# Reading a Nanobody Interface on a VOC Domain Protein

The target is a VOC domain-containing protein from the bacterium *Allobranchiibius*, possibly one domain of a longer chain. VOC proteins share a compact fold, and many of them are metal-dependent enzymes. The binder is a nanobody, a single antibody domain that meets its target mainly through three loops, CDR1, CDR2 and CDR3. Every structure and every outcome below is a model's prediction; nothing here was measured in a laboratory.

Target sequence: MTQNTEPHAIQGAPSYIELGVEDADRARAFYGALFGWRMNGAAGPGQASTGGLNIGIHDHDPSSLLEVFFTVHDLDSAIAKVAELGGRIVGDIHAESAEFGRWVECDDDQGVRFGLRQPAG

Starting binder sequence: EVQLVESGGGVVQPGGSLRLSCVASRITFFLRLIAWYRQTPGNQRDWLATIDDRGRTRYADSVKGRFTVSRDNAKNTVYLQMNSLRPEDTALYYCRDQRFGYWGQGTLVTVSS

Co-folded model of the target and the binder:
């Protein structure tokens, strides 16, 4: 039995997506029909599982964008590096949860919104 | 724990104006994506308008042209400007953080002669 390196444990790999839509029920219908996504809850905002990566869906979002969260092994080090590289932290550093870990939103040096998460564990 | 706090409600005559404010209970909590809702007794809360941290907005058809959502990032405050108010605008008004689902306690707006 060989020890495997987990691909999504690699520094910088995408590991969560937040999808901002106008209408979450329409999104449930669209992506349910297109991909077979199963969302928690009966209606409205929620989370879809794709078997390896979760997608959070919220509504009434004028951006109509996807926001990708990238895994880092050490969030505090990554935050310092973002600042050094000319990016910035957006909002709060969020406390660790067992399922998601610690996380924060950022803008890169060109204003592109992304997230960082340090998985629990 | 974070709660949102609305203010600026009151009694106004038809045709009048009010400006509501939304802040967080902790000054450091960033208002990333804030929506306004209203509720009349016996009904569900109706979405009215949303604003993100970059000033992008959306409005429900029922209030487009009369209500304007805005923000002042230096004060970490979101506003709802309500103009040409009518009796049917009488409701309890809430702000909500759309990412985390935090609600405020509401501020009452009464439009009557």
């Amino acid at each position: 039995m060989t020890q495997n390196t987990e691909p999504h444990a690699i520094q910088g790999a995408p590991s969560y997506i937040e999808l901002g839509v106008e209408d979450a029920d329409r999104a449930r219908a669209f992506y349910g029909a297109l991909f077979g996504w199963r969302m928690n809850g009966a209606a409205g905002p929620g989370q879809a599982s794709t078997g390896g990566l979760n997608i959070g869906i919220h509504d009434h979002d004028p951006s109509s964008l996807l926001e990708v969260f990238f895994t880092v092994h050490d969030l505090d080090s990554a935050i310092a590096k973002v600042a050094e590289l000319g990016g910035r932290i957006v909002g709060d550093i969020h406390a660790e949860s067992a399922e998601f870990g610690r996380w924060v939103e950022c803008d890169d040096d060109q204003g592109v919104r992304f997230g960082l998460r340090q998985p629990a564990g | 724990e974070v709660q949102l706090v609305e203010s600026g409600g009151g009694v106004v005559q038809p045709g009048g104006s009010l400006r509501l404010s939304c802040v967080a209970s902790r000054i450091t909590f960033f208002l990333r994506l804030i929506a306004w809702y209203r509720q009349t007794p016996g009904n569900q809360r109706d979405w009215l308008a949303t604003i993100d941290d970059r000033g992008r907005t959306r409005y429900a058809d029922s209030v487009k042209g009369r209500f304007t959502v805005s923000r002042d990032n230096a004060k970490n405050t979101v506003y709802l400007q309500m103009n040409s108010l009518r009796p049917e605008d009488t409701a309890l008004y809430y702000c909500r953080d759309q990412r985390f689902g935090y609600w405020g306690q509401g501020t009452l707006v009464t439009v009557s002669s």

Both chains are numbered sequentially from their first residue, so the nanobody positions do not follow an antibody numbering scheme.

The site on the target combines a strand surface with the loops around it. The strands supply Glu18, His58, Leu65, Glu67, Phe69, Trp103, Glu105, Asp107, Gly111 and Arg113. The loops add Glu22, Asp59, His60, Asp61, Pro62, Ser63, Arg88, Val90, Gly91, Asp92, His94 and Glu96. Acidic residues are common, with a few aromatic and nonpolar patches between them and a basic residue, Arg113, near the middle of the site.

In the starting model, binder Arg32, Arg54, Arg58 and Arg99 form salt bridges with target acids, while binder Asp53 pairs with target Arg113. Binder Phe30 lies against Val90 and Gly91, Leu33 against Asp61, and Phe100 against His94 and Trp103. Thr50, Asp52 and Arg56 line the stretch around Pro62, and framework Trp47 rests on His60. This is the first baseline.

## 1. Gln98Ile

This mutation in CDR3 yields a binder predicted to grip the target about as firmly as the baseline. Gln98 hydrogen-bonds to target Asp59, through both its backbone and its side chain. Ile98 cannot make those side-chain bonds, but it rests against His58 and His60 instead. The new nonpolar contact probably offsets the lost polar ones. The baseline keeps Gln98.

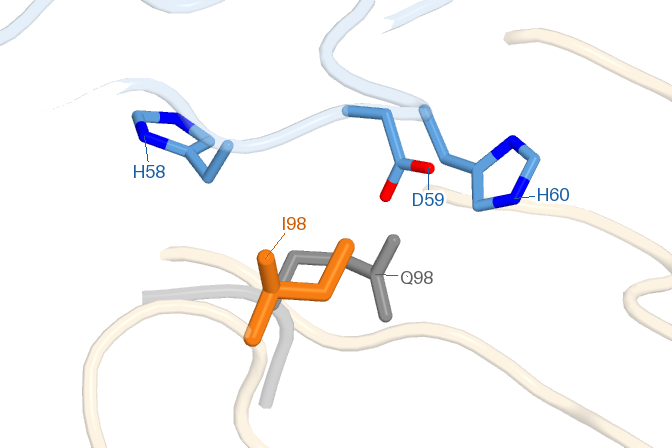
Close-up of Gln98Ile, with the old side chain in gray, the new one in orange and target residues His58, Asp59 and His60 in blue. The close-ups each come from a single predicted structure, whose polar contacts are dashed; some don't hold up in repeat predictions, and the text doesn't count them.

## 2. Phe30Ile + Arg32Pro

Scoring of this CDR1 pair against the target places it below the baseline, as a prediction. Phe30 covers Val90 and Gly91, whereas Ile30 only grazes Gly91. Arg32 forms salt bridges with Glu67 and Glu105, and Pro32 keeps just a faint contact with Glu105. Nearby, binder Ile27 gains contact with Asp92. Losing a positive charge that faces two acids is a likely contributor, but the pair cannot show how much each mutation costs. The baseline stands.

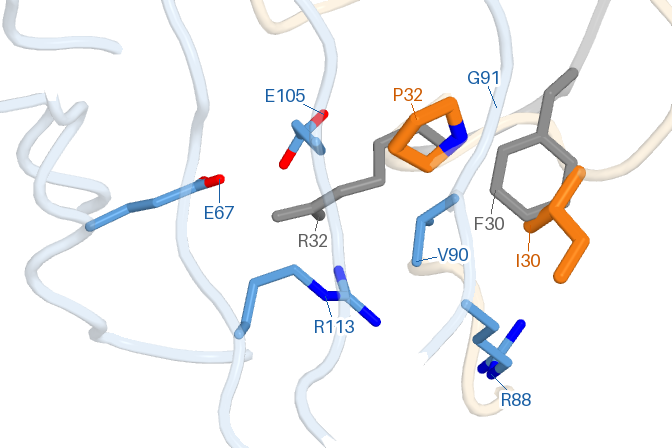
Close-up of Phe30Ile and Arg32Pro near target residues Glu67, Arg88, Val90, Gly91, Glu105 and Arg113.

## 3. Phe29Arg

The predicted binding outlook for this CDR1 mutation is positive: it ranks above the baseline. Phe29 has only a marginal contact with target Asp92. Arg29 forms a salt bridge with that same residue. The likely reason is that a positive side chain suits an acidic neighbor better than an uncharged aromatic ring does. Phe29Arg is carried forward, and the design containing it becomes the new baseline.

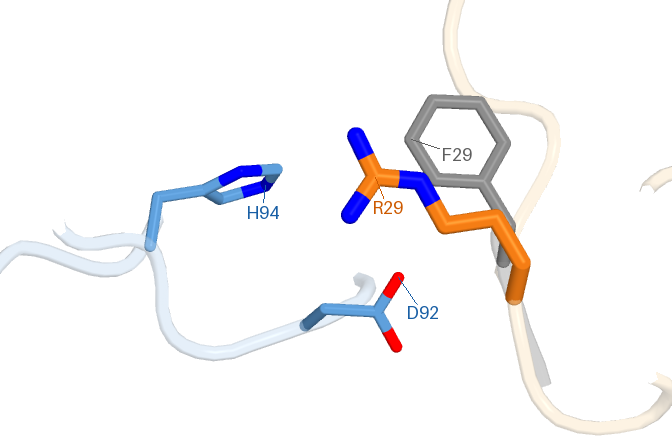
Close-up of Phe29Arg beside target residues Asp92 and His94.

## 4. Arg29Leu + Phe30Met

Compared with the new baseline, this CDR1 pair is predicted to grip the target far less firmly. Leu29 gives up the salt bridge with Asp92 and retains only a slight contact there. Phe30 touches Val90 and Gly91 while its backbone hydrogen-bonds to Asp92; Met30 keeps only Gly91. Farther away, binder Arg54 loses its contacts with Asp107 and Gly111. The missing charge at 29 probably hurts, but the two mutations came together and their shares remain unknown. The baseline keeps Arg29 and Phe30.

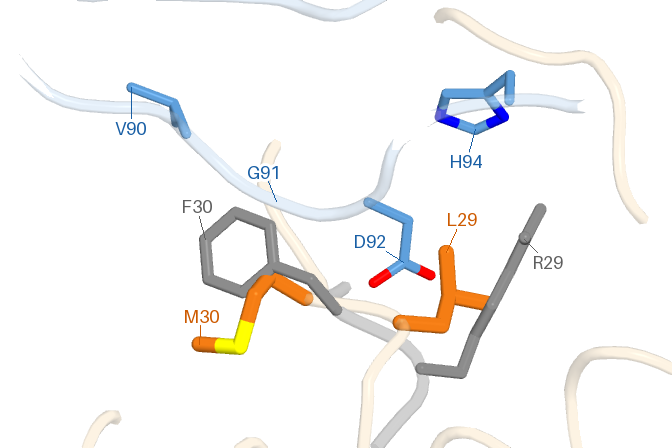
Close-up of Phe30Met and Arg29Leu near target residues Val90, Gly91, Asp92 and His94.

## 5. Arg32Asn

Scoring of this single CDR1 mutation places it below the baseline, again as a prediction. Arg32 bridges to both Glu67 and Glu105, although it also sits near the like-charged Arg113. Asn32 escapes that repulsion and can still hydrogen-bond to Glu105, but it carries no charge. The inference is that pairing with the two acids is worth more than relief from Arg113. Arg32 stays in the baseline.

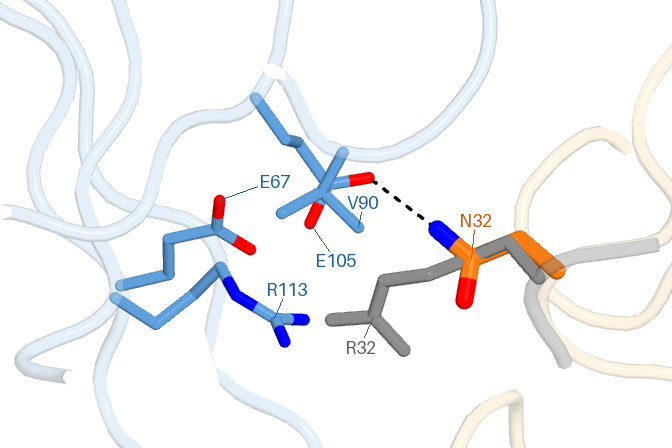
Close-up of Arg32Asn near target residues Glu67, Val90, Glu105 and Arg113.

## 6. Arg29Ser + Arg54Gly

The predicted binding outlook for this pair, one mutation in CDR1 and one in CDR2, is negative relative to the baseline. Ser29 replaces the salt bridge with Asp92 by a hydrogen bond. Arg54 had a salt bridge with Asp107 and a hydrogen bond to the backbone of Gly111; Gly54 has no side chain to reach either, and no lasting contact remains. Binder Phe30 also loses Gly91, and Phe100 loses His94. Two positive charges are gone at once, which probably matters on so acidic a surface, but the round does not divide the cost. The baseline is unchanged.

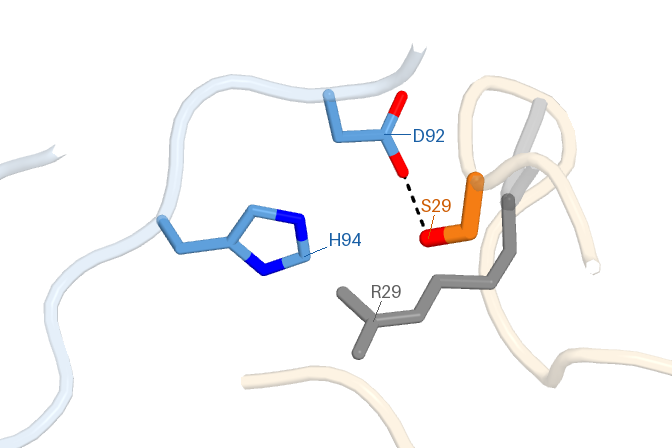
Close-up of Arg29Ser beside target residues Asp92 and His94.

## 7. Leu33His + Asp53Phe

This pair, in CDR1 and CDR2, is predicted to grip the target far less firmly than the baseline. Before the change, Leu33 rests on Asp61 and Asp53 forms a salt bridge with Arg113. Afterward the model cannot settle on a reliable placement for the binder, so there are no new contacts to interpret. Phe53 cannot pair with Arg113, a plausible part of the problem, but the effect of His33 cannot be separated from it. The baseline stays as it was.

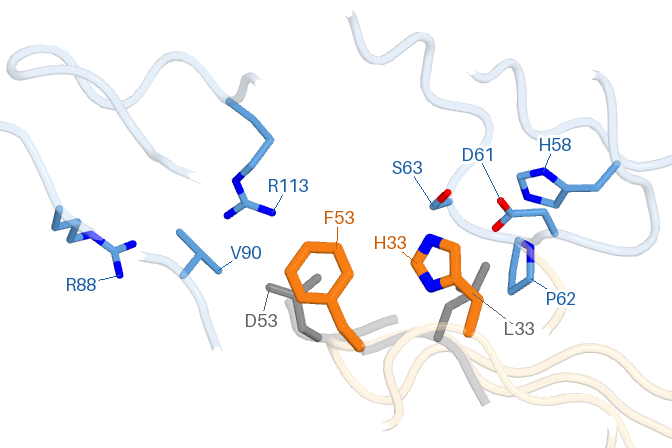
Close-up of Leu33His and Asp53Phe near target residues His58, Asp61, Pro62, Ser63, Arg88, Val90 and Arg113.

## 8. Leu33Phe + Arg99Leu

Scoring of this pair, in CDR1 and CDR3, places it far below the baseline in the predictions. Leu33 starts out against Asp61. Arg99 starts out against His58, with salt bridges to Glu67 and Glu105. The altered binder again lacks a dependable modelled position. Leu99 has no charge to offer the two glutamates, which may explain much of the drop, though Phe33 could also contribute. Neither mutation is kept.

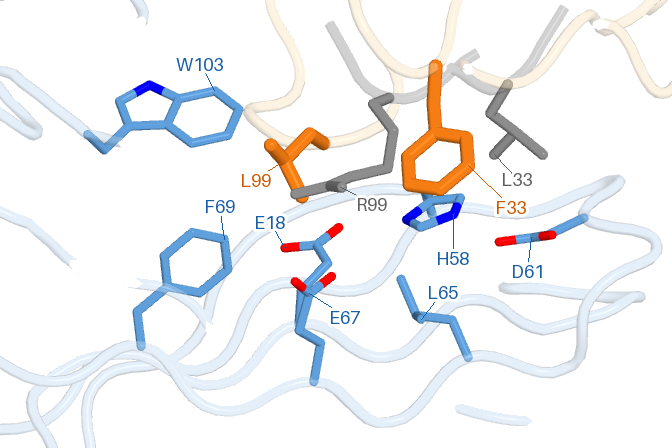
Close-up of Arg99Leu and Leu33Phe near target residues Glu18, His58, Asp61, Leu65, Glu67, Phe69 and Trp103.

## 9. Arg54Leu + Arg99Tyr

The predicted binding outlook for this pair, in CDR2 and CDR3, is strongly negative against the baseline. Arg54 serves Asp107 and the backbone of Gly111, while Arg99 serves Glu67, Glu105 and His58. Once more the model finds no trustworthy arrangement for the variant. Both replacements remove a positive charge that faces target acids, which is the probable difficulty, but the pair leaves their separate costs open. Both arginines remain in the baseline.

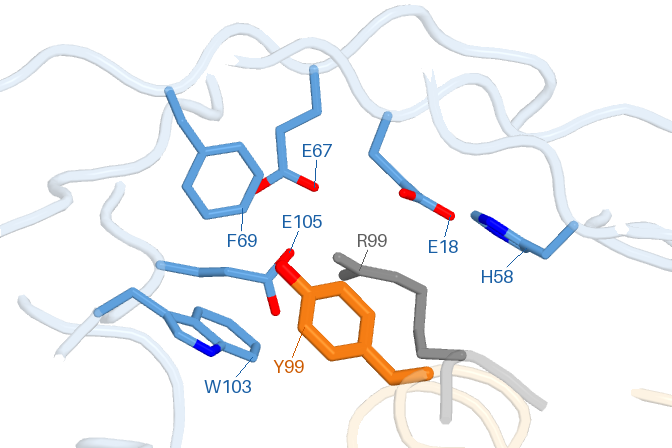
Close-up of Arg99Tyr, with the variant laid onto the earlier design's pose, near target residues Glu18, His58, Glu67, Phe69, Trp103 and Glu105.

## 10. Gln98Lys

This CDR3 mutation yields a binder predicted to grip the target about as firmly as the baseline. Like Gln98, Lys98 hydrogen-bonds to the backbone of Asp59, and it adds a salt bridge with that residue's side chain. Elsewhere the trades are mixed: binder Arg99 gains Glu18 and Arg32 gains Val90, but Phe30 loses Gly91, Phe100 loses Trp103, and Asp53 comes near the like-charged Asp107. The local gain may be canceled by these shifts. Gln98 stays.

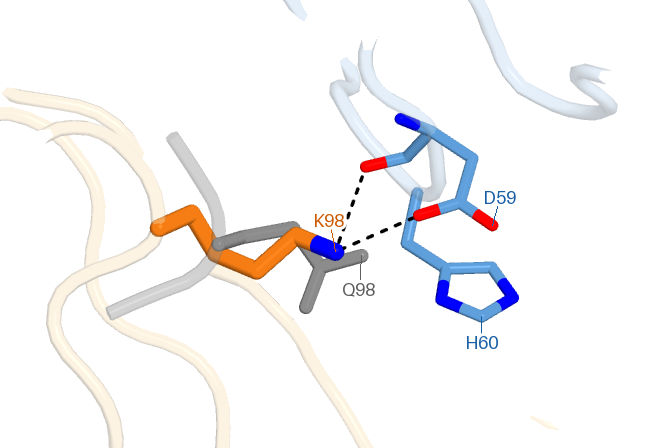
Close-up of Gln98Lys beside target residues Asp59 and His60.

## 11. Thr28Asn

Scoring of this CDR1 mutation places it level with the baseline, as a prediction. Thr28 makes only a marginal contact with Asp92, and so does Asn28. One small polar, uncharged side chain replaces another at the edge of the interface, so little change is to be expected. The baseline retains Thr28.

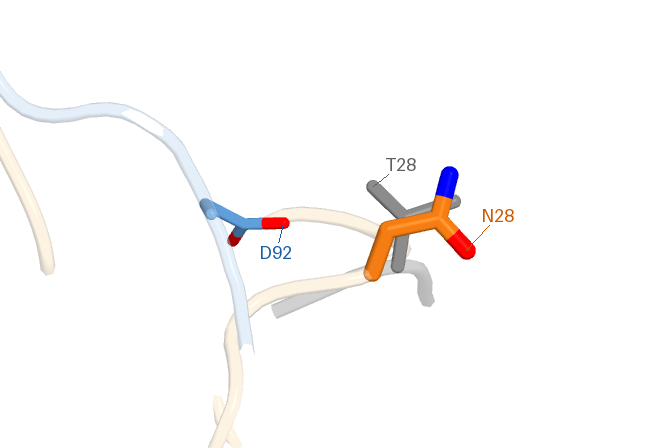
Close-up of Thr28Asn beside target residue Asp92.

## 12. Asp53Ser

The predicted binding outlook for this single CDR2 mutation is strongly negative relative to the baseline. Asp53 pairs with Arg113, the basic residue within the acidic site. Ser53 has no charge and keeps no steady contact. The damage spreads: binder Phe30 loses Val90 and Gly91, and Arg54 loses its salt bridge with Asp107. The probable root is Arg113 left without its negative partner. Asp53 stays.

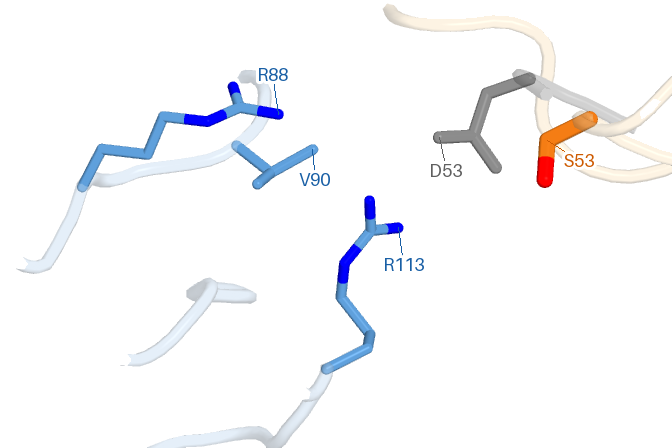
Close-up of Asp53Ser near target residues Arg88, Val90 and Arg113.

## 13. Arg99Ser

On its own, this CDR3 mutation is predicted to make the binder grip the target far less firmly than the baseline does. Arg99 lies against His58 and bridges to Glu67 and Glu105. Ser99 is short and uncharged, and keeps only a slight touch on His58. Losing both salt bridges is the likely reason. The baseline keeps Arg99.

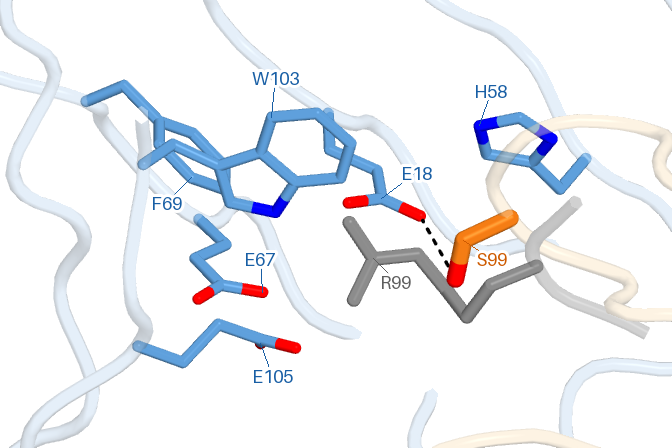
Close-up of Arg99Ser near target residues Glu18, His58, Glu67, Phe69, Trp103 and Glu105.

## 14. Arg54His

Scoring of this CDR2 mutation places it below the baseline in the predictions. Arg54 holds Asp107 and the backbone of Gly111, at the price of sitting near Arg113. His54 makes no steady contact with the target, and binder Phe100 loses His94 as well. Histidine is shorter than arginine and much less reliably charged, which probably explains the lost salt bridge. Arg54 stays.

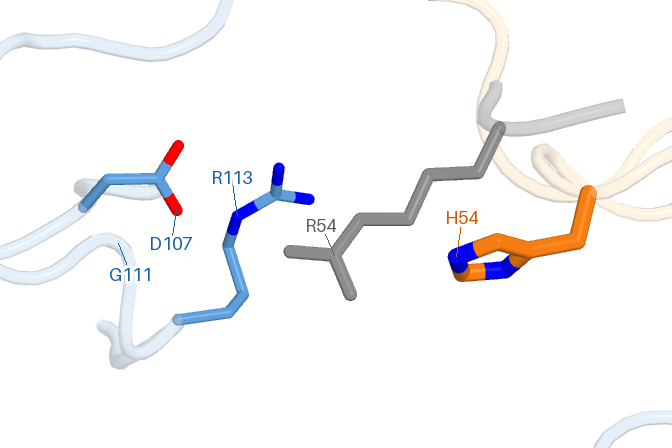
Close-up of Arg54His near target residues Asp107, Gly111 and Arg113.

## 15. Phe30Arg + Asp53Trp

The predicted binding outlook for this pair, in CDR1 and CDR2, is strongly negative compared with the baseline. Phe30 covers Val90 and Gly91, and Asp53 pairs with Arg113. The variant has no reliable modelled pose, so its contacts cannot be read. Trp53 cannot supply the negative charge that Arg113 had, and the loss seen with Asp53Ser suggests this matters; what Arg30 does remains unresolved. The baseline is unchanged.

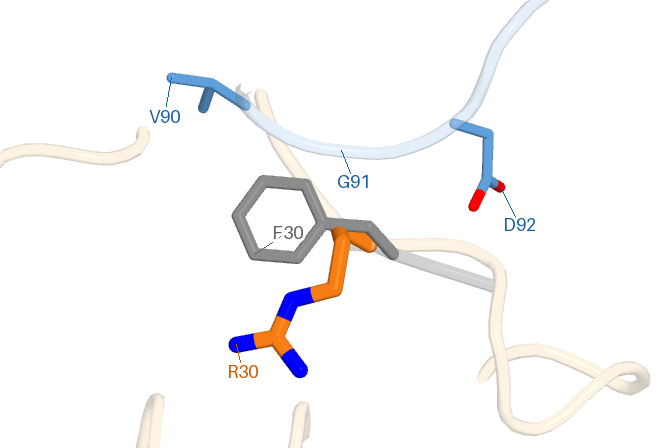
Close-up of Phe30Arg near target residues Val90, Gly91 and Asp92.

## 16. Arg56Lys + Phe100Leu

This pair, in CDR2 and CDR3, yields a binder predicted to grip the target more firmly than the baseline. Arg56 rests on Pro62 and Ser63; Lys56 stays on Pro62 and adds a hydrogen bond to its backbone. Phe100 touches His94 and Trp103, while the smaller Leu100 keeps only Trp103. The new hydrogen bond may help, but the contacts do not settle which mutation deserves credit. Both are carried forward, alongside Arg29, in the new baseline.

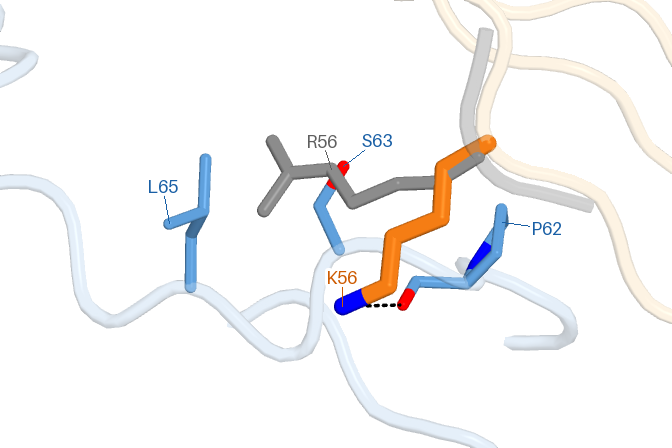
Close-up of Arg56Lys near target residues Pro62, Ser63 and Leu65.

## 17. Arg54Ala

Scoring of this CDR2 mutation places it below the newest baseline, as a prediction. Arg54 still bridges to Asp107 and hydrogen-bonds to the backbone of Gly111. Ala54 is too small and nonpolar to do either, and makes no steady contact. As the only mutation in the round, it supports the inference that the arginine itself is useful. The baseline stays.

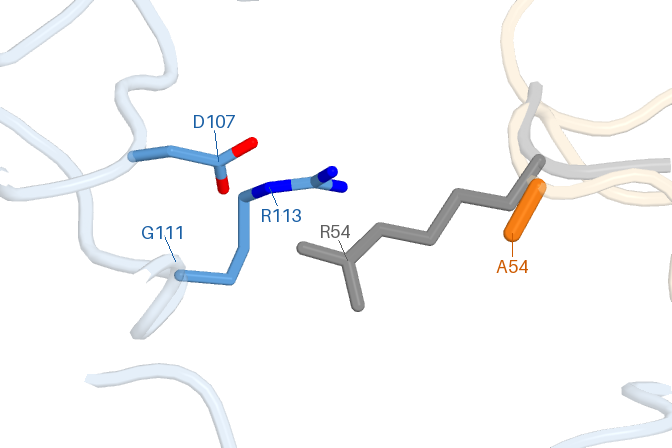
Close-up of Arg54Ala near target residues Asp107, Gly111 and Arg113.

## The final design

The best design overall is the baseline from round 16, which carries Phe29Arg, Arg56Lys and Phe100Leu. It is predicted to bind far better than the starting design, and its modelled interface is confident. In it, binder Arg29 reaches both Asp92 and Glu96.

Final binder sequence: EVQLVESGGGVVQPGGSLRLSCVASRITRFLRLIAWYRQTPGNQRDWLATIDDRGKTRYADSVKGRFTVSRDNAKNTVYLQMNSLRPEDTALYYCRDQRLGYWGQGTLVTVSS

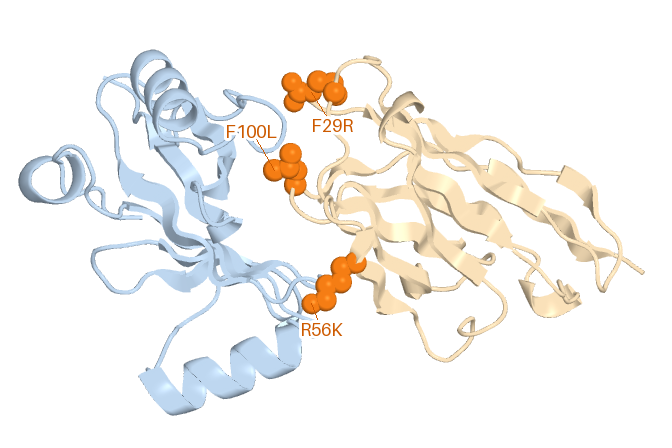
The whole final complex, with the target in pale blue, the binder in pale orange and the side chains that differ from the start shown as orange spheres.

## What this target wants from a binder

The predictions favor positive side chains placed opposite the target's acids. Arg99, facing Glu67 and Glu105, has the clearest support: replacing it with serine alone brings a large predicted loss. Arg32, which meets the same acidic patch, and Arg54, which meets Asp107 and Gly111, also look important, since uncharged or weakly charged substitutes rank worse. At position 29, arginine beats phenylalanine in a direct comparison; leucine and serine were tried there only alongside other mutations.

Position 53 needs the opposite charge. Aspartate answers Arg113, and serine alone is enough to cause a large predicted loss. The lesson is to match charge locally, not to add positive charge everywhere.

Other positions call for more caution. Position 98 tolerates glutamine, isoleucine or lysine, and position 28 accepts threonine or asparagine. Phe30 and Leu33 are best kept for now, although every change to them came with another mutation. Lys56 and Leu100 are favored as a pair, with their separate contributions unknown.

What to avoid, then, is stripping the charge from Arg32, Asp53, Arg54 or Arg99. These remain computed preferences, and whether any of these designs truly binds is unknown.